A phenylalanine on one helix of the target marks the middle of this site, with basic side chains on one side of it and glutamates on the other. The target is a type II toxin-antitoxin system mRNA interferase toxin of the RelE/StbE family from Desulfuromonadia, possibly a single domain of it, and the binder is a helical miniprotein of 90 residues. All structures and binding effects described here are computed, and none is measured.

Target sequence: MSFRIIWHKGALNDLKQLDKPVRGRIFEKVETYLSQNPASIGKPLKENLAGMFRYRYGDYRVIYVLDLTDQTMTILEVGHRRAVYRR

Starting binder sequence: MEEVLDVLDLLKFSVSAIIKRELKNNPEKQKELLKELEEEVAEIEKYVEENKNKPKEELKNYIYKRLRKFLEKYPPSWVERFDAFWKELQ

The two are predicted to dock like this:
Amino acid sequence: MSFRIIWHKGALNDLKQLDKPVRGRIFEKVETYLSQNPASIGKPLKENLAGMFRYRYGDYRVIYVLDLTDQTMTILEVGHRRAVYRR
Amino acid sequence: MEEVLDVLDLLKFSVSAIIKRELKNNPEKQKELLKELEEEVAEIEKYVEENKNKPKEELKNYIYKRLRKFLEKYPPSWVERFDAFWKELQ
């Protein structure tokens, strides 16, 4: 059973900053691939006990959190792998 | 105008992902619908360009309604996912 996806506004703004072809490919991977097995496809963040994960797609990273009770995944950030942690 | 076109891109990607997800086992129909989507988006782009002086919110709603209508001929779960995504964009 796939996870229901929620896009945080910040992640949607991040997508708007990407080159259009990359924007589409990342969106597709999240919606059709990552959502099917997000805990196994992504990696948990080392400093996070709250269920935060990262998924790498080429030079980009997608940061998300899982709620296993509701079977939801919330996409928090999308960005170039060096820039994702600048918050 | 850039903001309106970004909304169109994101809504197009949502429809495309729905098509690919729902028709993963029917690649010929999937390809056909994706081509129809590209044609619909091209017509939407033309409308937006011809009406670029209209309020941004009016153009965004036009895009939403037209893509929603494209999905209405398919099972209701497709429109439901699209509407949920539209709500996230608001």
């Amino acid at each position: 059973m796939s996870f229901r996806i929620i896009w945080h506004k910040g992640a949607l703004n991040d997508l708007k900053q990407l080159d259009k072809p990359v924007r589409g490919r990342i969106f597709e991977k999240v919606e059709t691939y990552l959502s099917q097995n997000p805990a196994s496809i992504g990696k948990p963040l080392k400093e996070n006990l709250a269920g935060m994960f990262r998924y790498r797609y080429g030079d980009y990273r997608v940061i998300y959190v899982l709620d296993l009770t509701d079977q939801t995944m919330t996409i928090l950030e999308v960005g170039h792998r060096r820039a994702v942690y600048r918050r | 105008m850039e903001e309106v076109l970004d909304v169109l891109d994101l809504l197009k990607f949502s429809v495309s992902a729905i098509i690919k997800r729902e028709l993963k086992n029917n690649p010929e129909k999937q390809k056909e619908l994706l081509k129809e989507l590209e044609e619909e988006v091209a017509e939407i782009e033309k409308y937006v360009e011809e009406n670029k002086n209209k309020p941004k919110e009016e153009l965004k709603n036009y895009i939403y309604k037209r893509l929603r209508k494209f999905l209405e001929k398919y099972p209701p779960s497709w429109v439901e996912r699209f509407d949920a995504f539209w709500k996230e964009l608001q």

In the starting model, binder helix 1 lies across that phenylalanine, target F27, and its charged side chains pair with target K20, R23 and E28. Binder helix 4 covers target W7 and L12. Substitutions always refer to the binder, and each mutant is made from, and compared with, the best design so far.

## Mutant 1: F13R and S14E

Adding F13R and S14E to the binder should make binding weaker. In the starting design, F13 rests against target R23, G24 and F27, and S14 also meets F27. The mutant has no reliable placement on the target. Charged groups probably suit this aromatic surface poorly, and R13 would lie near target R23, but the two effects cannot be separated. Neither substitution is kept.

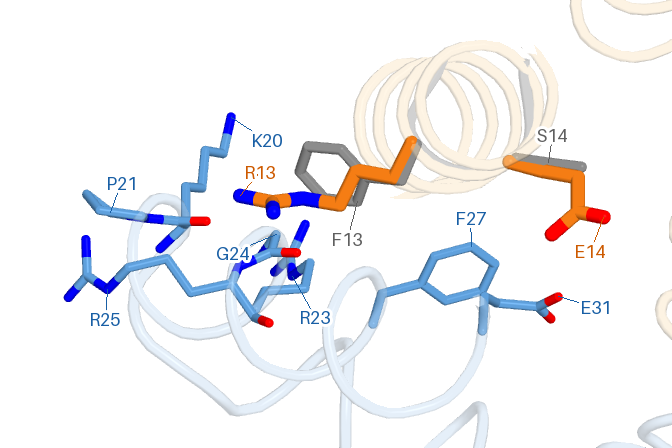
F13R and S14E, laid onto the earlier pose near target R23, G24 and F27, with old side chains gray, new ones orange and target residues blue. In every panel, a dashed line is a polar contact in that particular model; the text counts only contacts that most of the models share.

## Mutant 2: V15I and E88L

V15I and E88L, modeled together, appear to impair binding. V15 in helix 1 has no consistent target contact, whereas E88 in helix 4 lies against target I6 and W7 and hydrogen-bonds to the W7 backbone. A leucine side chain cannot form such a bond, which may matter, although the mutant's pose is too uncertain to tell. The starting design stands.

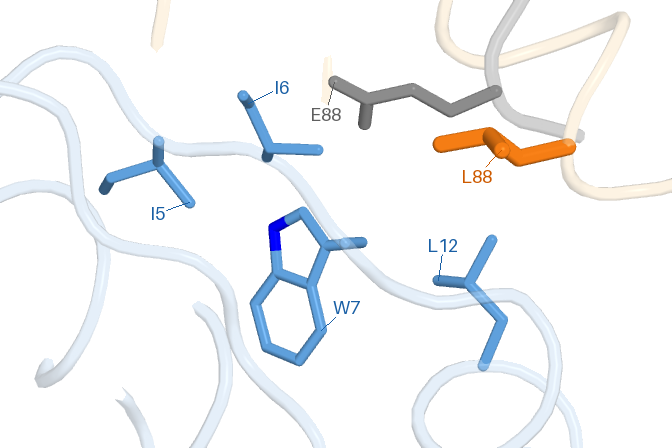
E88L beside target I5, I6, W7 and L12.

## Mutant 3: E2K and D9E

The pair E2K and D9E is predicted to be favorable to binding. E2 has no steady contact, while the new K2 grazes target K16. D9 forms salt bridges with target K20 and R23, and the longer E9 keeps only the one to R23. These contacts offer no clear reason for the gain, and neither substitution can be credited alone. Both are carried forward.

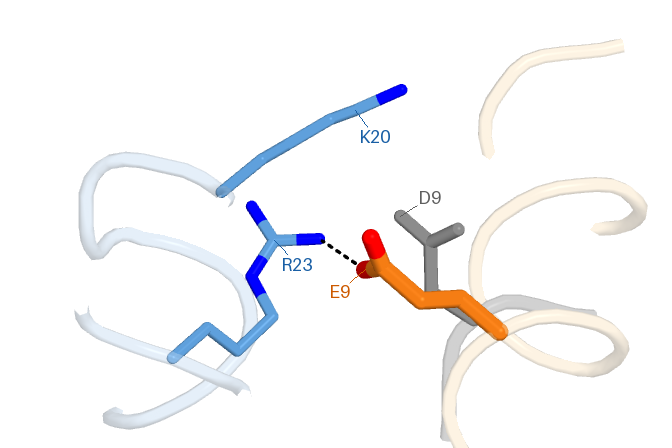
D9E with target K20 and R23.

## Mutant 4: E88A

The calculation places E88A far below the best design so far. In that design E88 only brushes target I6, W7, K9 and L12, yet cutting it back to a methyl group leaves no dependable pose. Such light contacts hardly explain so large a loss, though the acid may help by complementing target K9. E88 stays.

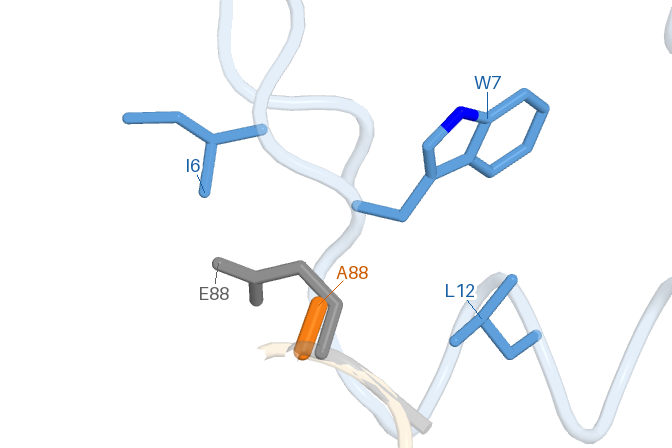
E88A near target I6, W7 and L12.

## Mutant 5: A17Q and L89W

With A17Q and L89W, predicted target engagement is greatly reduced. The small A17 sits against target E31, and L89 makes a nonpolar contact with target L12. Both replacements are larger and could crowd the interface, but the model does not settle on a bound arrangement that would show this. Both are dropped.

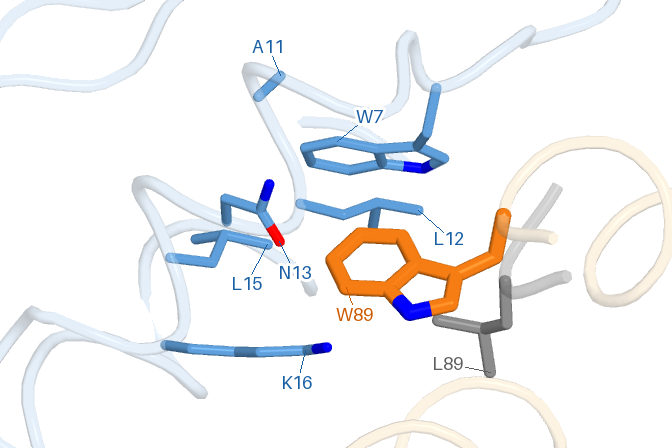
L89W, superimposed on the earlier pose, near target W7, L12, L15 and K16.

## Mutant 6: E9F and L89A

Swap in E9F and L89A, and the binder is expected to bind much more weakly. Phenylalanine cannot replace the salt bridge from E9 to target R23, and alanine has little of the reach that brings L89 to target L12. Either loss could account for the lack of a trustworthy pose, and the pair is discarded.

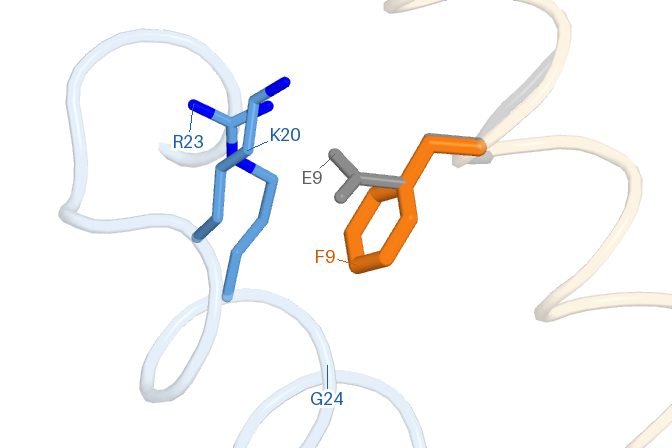
E9F, overlaid on the earlier pose, with target K20, R23 and G24.

## Mutant 7: F13M and F85L

Introducing F13M and F85L should weaken binding. The two phenylalanines converge on target F27 from different helices, with F13 also covering target R23 and G24, and F85 covering target W7 and L12. The replacements remain hydrophobic, but the complex is no longer modeled with confidence. Altered shape at either position may loosen the shared packing. Neither is retained.

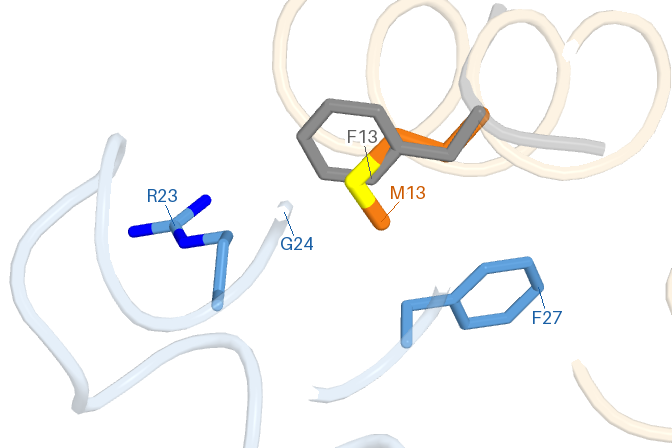
F13M beside target R23, G24 and F27.

## Mutant 8: E88M

E88M, modeled alone, appears to impair binding severely. Methionine offers a long, uncharged side chain where E88 lightly touches target I6, W7, K9 and L12, but no reliable pose results. As with alanine, the glutamate's sparse contacts do not explain the size of the drop. The design from mutant 3 remains in place.

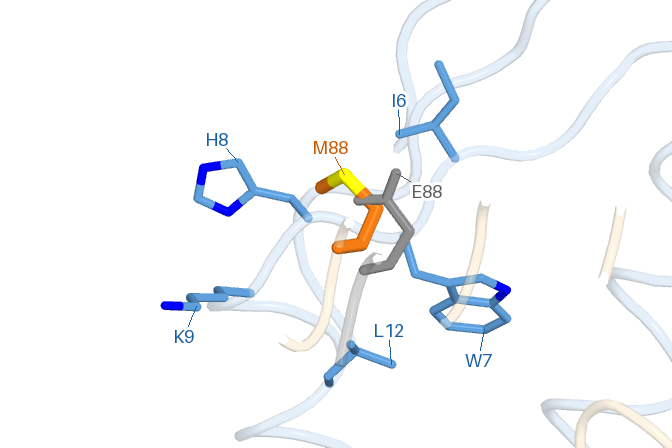
E88M among target I6, W7, H8, K9 and L12.

## Mutant 9: E9K, F13N and K54S

In the model, E9K, F13N and K54S together are strongly unfavorable to binding. E9K puts a positive charge where an acid pairs with target R23, and F13N puts a small polar amide where a ring covers target G24 and F27. K54, in a loop, has no regular target contact. The mutant's placement is uncertain, and the first two changes seem the likelier causes. All three are dropped.

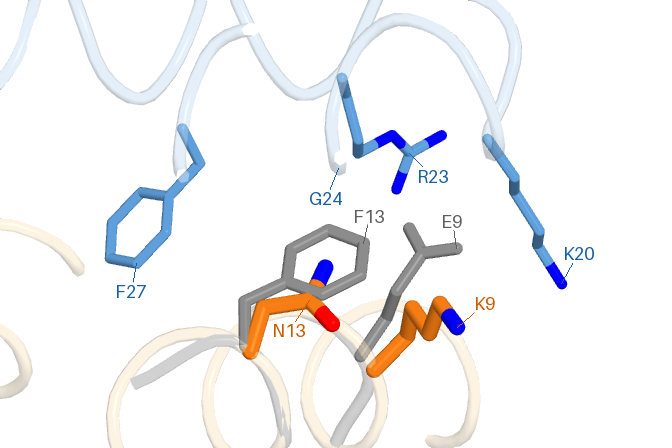
F13N and E9K near target K20, R23, G24 and F27.

## Mutant 10: E9I and L89A

E9I with L89A ranks far below the best design so far in predicted binding. As in mutant 6, the acid facing target R23 is removed and the side chain meeting target L12 is shortened, leaving no convincing pose. Because both mutants carry L89A, they do not isolate the cost of a hydrophobic residue at binder position 9. The pair is not kept.

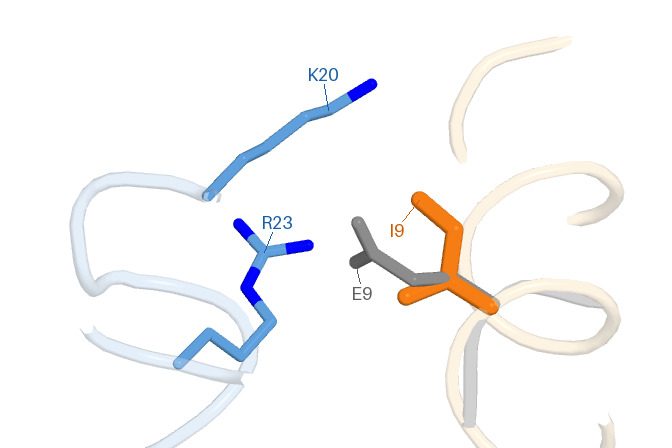
E9I, placed on the earlier pose, with target K20 and R23.

## Mutant 11: S14F and R21Y

The computed effect of S14F and R21Y is a large reduction in binding. S14 only skims target F27, while R21 forms a salt bridge with target E31 and a hydrogen bond to its backbone. Tyrosine gives up the positive charge, and phenylalanine may be too bulky beside target F27. With no well-defined complex, both explanations remain open, and both substitutions are discarded.

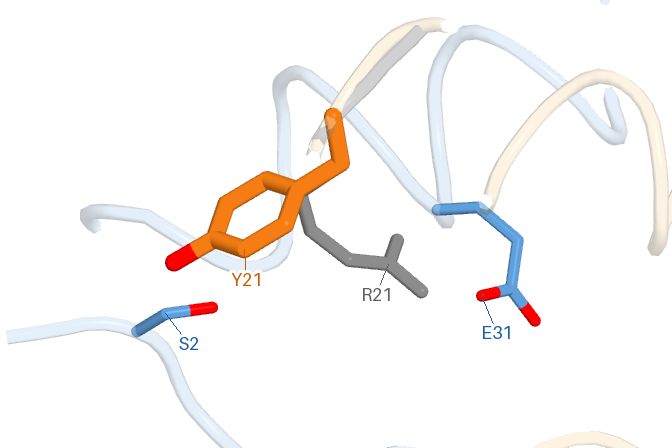
R21Y, laid over the earlier pose, near target S2 and E31.

## Mutant 12: D6K

With D6K swapped in, the binder ends up much weaker by prediction. D6 lies against target K16 and forms a salt bridge with target R23, and the mutant cannot be placed reliably. This single substitution suggests that the basic patch needs its acidic partner, since lysine would turn attraction into repulsion. D6 is retained.

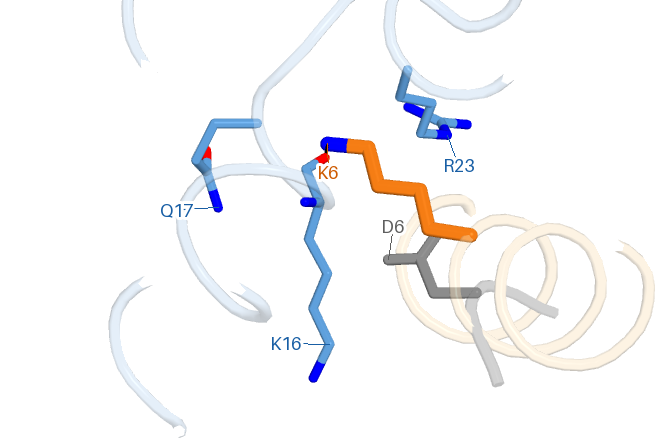
D6K beside target K16, Q17 and R23.

## Mutant 13: F13I

Adding F13I should make binding far weaker. The contacts of F13 with target R23, G24 and F27 give way to an unresolved pose, so hydrophobicity alone seems insufficient here. Isoleucine branches close to the backbone, which may suit the helix or its close approach to target G24 poorly. The substitution is not adopted.

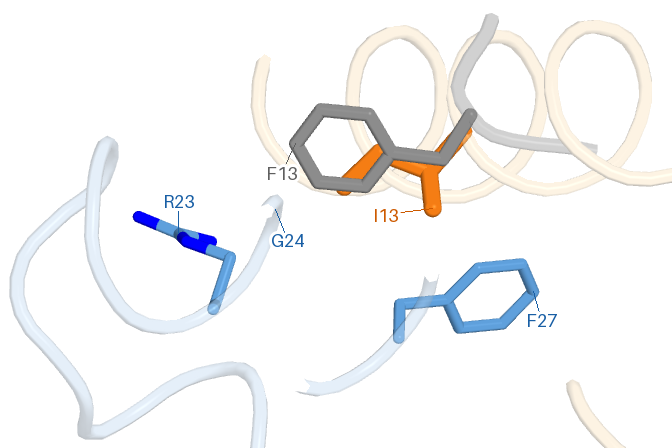
F13I against target R23, G24 and F27.

## Mutant 14: E9Y and L89I

Modeling of E9Y with L89I points to severely impaired binding. Tyrosine lacks the charge that pairs E9 with target R23, and isoleucine reshapes the side chain resting on target L12. No dependable pose emerges. The result is consistent with a need for an acid at binder position 9, although L89I may contribute. Neither is carried forward.

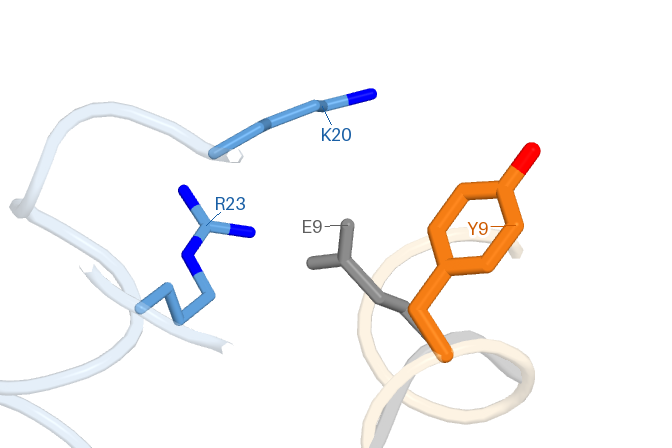
E9Y, superimposed on the earlier pose, near target K20 and R23.

## Mutant 15: F13L and E88M

It seems from the model that F13L with E88M is highly favorable to binding. L13 covers target R23, G24 and F27, as F13 does, while M88 settles against target I6 and W7, which E88 only brushes.

This design differs from mutant 8 only by F13L, so leucine makes the difference when M88 is present. Its smaller side chain, branched farther from the backbone than isoleucine's, may seat helix 1 better. F13L is not tested alone, so the contribution of M88 is unknown. Both substitutions enter the best design so far.

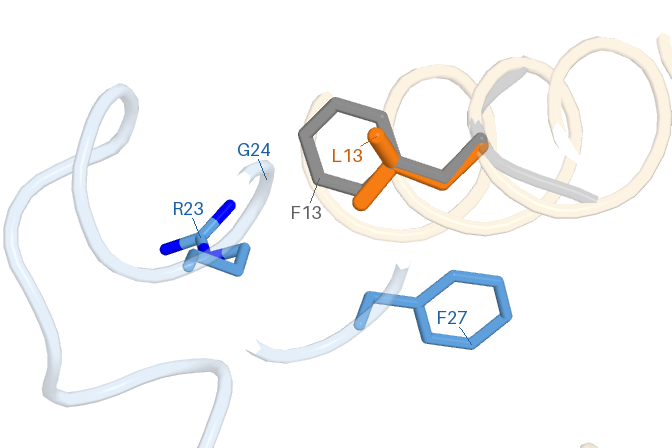
F13L against target R23, G24 and F27.

## Mutant 16: E9D

The prediction for E9D places it above the best design so far. E9 now has only marginal contact with target R23, whereas the restored aspartate lies against target K20 and forms salt bridges with both K20 and R23. The shorter acid appears better positioned between them.

Elsewhere, binder L10 gains contact with target L15, binder K2 comes near the like-charged target R23, and M88 loses its packing on target I6 and W7. E9D is kept. The result hints that mutant 3 owes its gain to E2K, though the backgrounds differ.

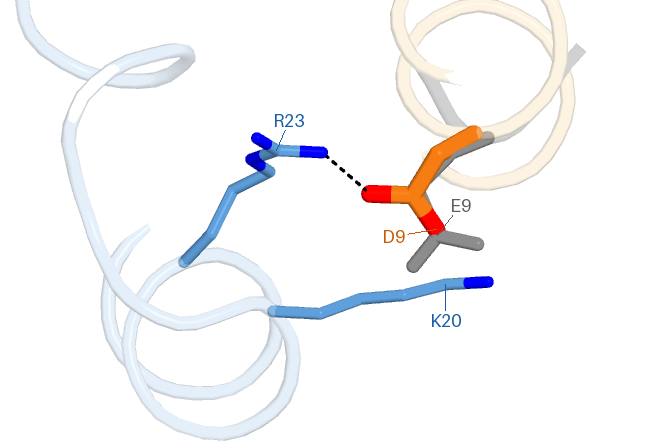
E9D with target K20 and R23.

## Mutant 17: K29R, E39K and E40K

With K29R, E39K and E40K, computed target engagement improves. All three positions lie in binder helix 2, and none has a steady target contact before or after, so the contacts do not explain the gain. An indirect effect on the binder's fold or charge distribution is possible. The three are carried forward as a group.

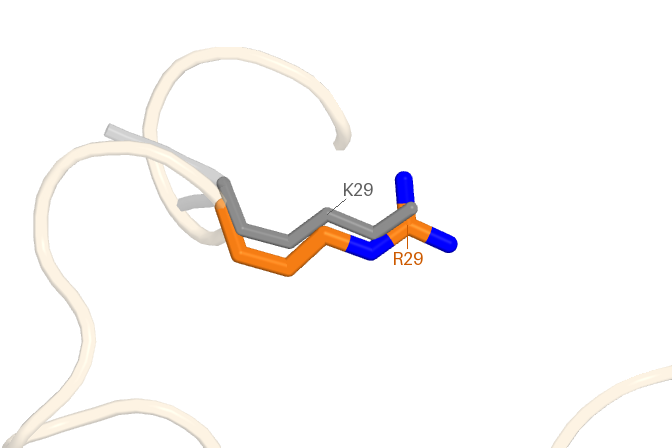
K29R, with no target residue close enough to be drawn.

## Mutant 18: R21K and L89Y

Swap in R21K and L89Y, and the expected result is a much weaker binder. R21 hydrogen-bonds to target S2 and S35 and to the backbones of target F3 and E31, and forms a salt bridge with E31. K21 keeps both E31 interactions and lies against target E31 and T32, but loses the other bonds. Y89 preserves the contact with target L12 and adds a hydrogen bond to target K16.

The likelier cause is the loss of arginine's branched guanidinium group, which can bond in several directions, although a cost from Y89 is not excluded. Both are dropped.

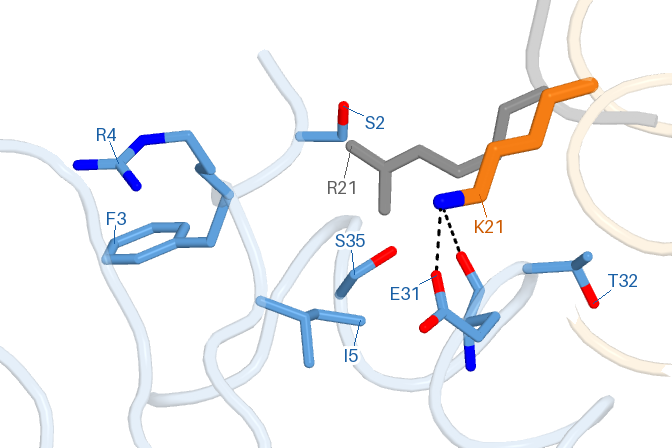
R21K near target S2, F3, E31, T32 and S35.

## Mutant 19: L13Y

L13Y should make binding far weaker. Y13 covers target R23, G24 and F27, as L13 does, and adds a hydrogen bond to the backbone of target K20. The contacts alone therefore do not explain the loss. In line with the advantage of leucine over phenylalanine, a ring may be too large for the best fit here. L13 stays.

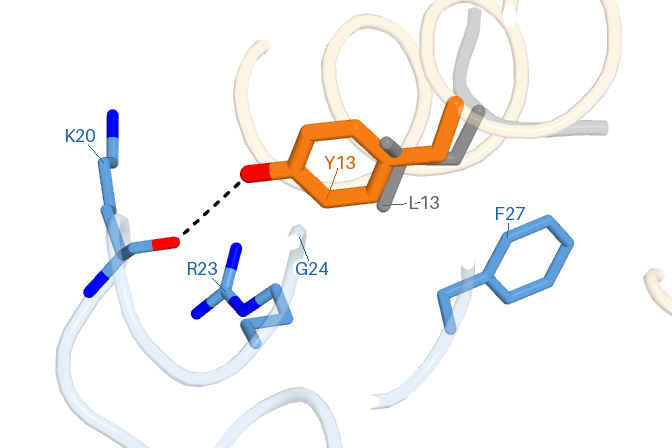
L13Y with target K20, R23, G24 and F27.

## The resulting design and the target's preferences

The best design overall is mutant 17, which differs from the start by E2K, F13L, K29R, E39K, E40K and E88M. Its interface is modeled with confidence, and its predicted binding is far better than that of the starting design.

Final binder sequence: MKEVLDVLDLLKLSVSAIIKRELKNNPERQKELLKELEKKVAEIEKYVEENKNKPKEELKNYIYKRLRKFLEKYPPSWVERFDAFWKMLQ

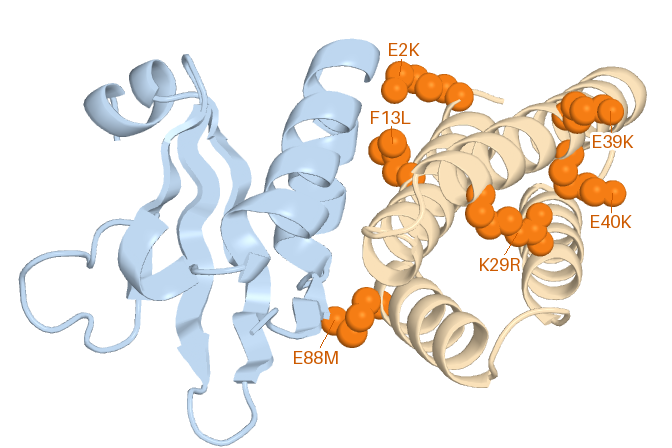
The final complex, with the target pale blue, the binder pale orange and side chains that differ from the start shown as orange spheres.

The predictions favor a helix 1 that matches the target's charges on either side of a nonpolar center. Binder D6 and D9 supply acids to the basic patch around target K20 and R23, and binder L10 and L13 cover the surface from target L15 to F27. Leucine is the preferred residue at position 13, at least alongside M88. Farther along, the small binder A17 meets target E31, binder K20 pairs with target E28, and binder R21 links target S2, F3, E31 and S35.

On helix 4, the favored design sets F85 against target W7, L12 and F27, and L89 against target L12, though neither is varied alone. Position 88 depends on context: methionine is tolerated with L13 but not with F13, and finally rests on target H8.

The predictions most clearly disfavor lysine at binder position 6 and isoleucine or tyrosine at position 13. Evidence from combined substitutions also argues against removing the acid at position 9, replacing R21 or L89, and placing a charged or small polar residue at position 13. At this site, side-chain shape and charge placement appear to count for more than an added hydrogen bond.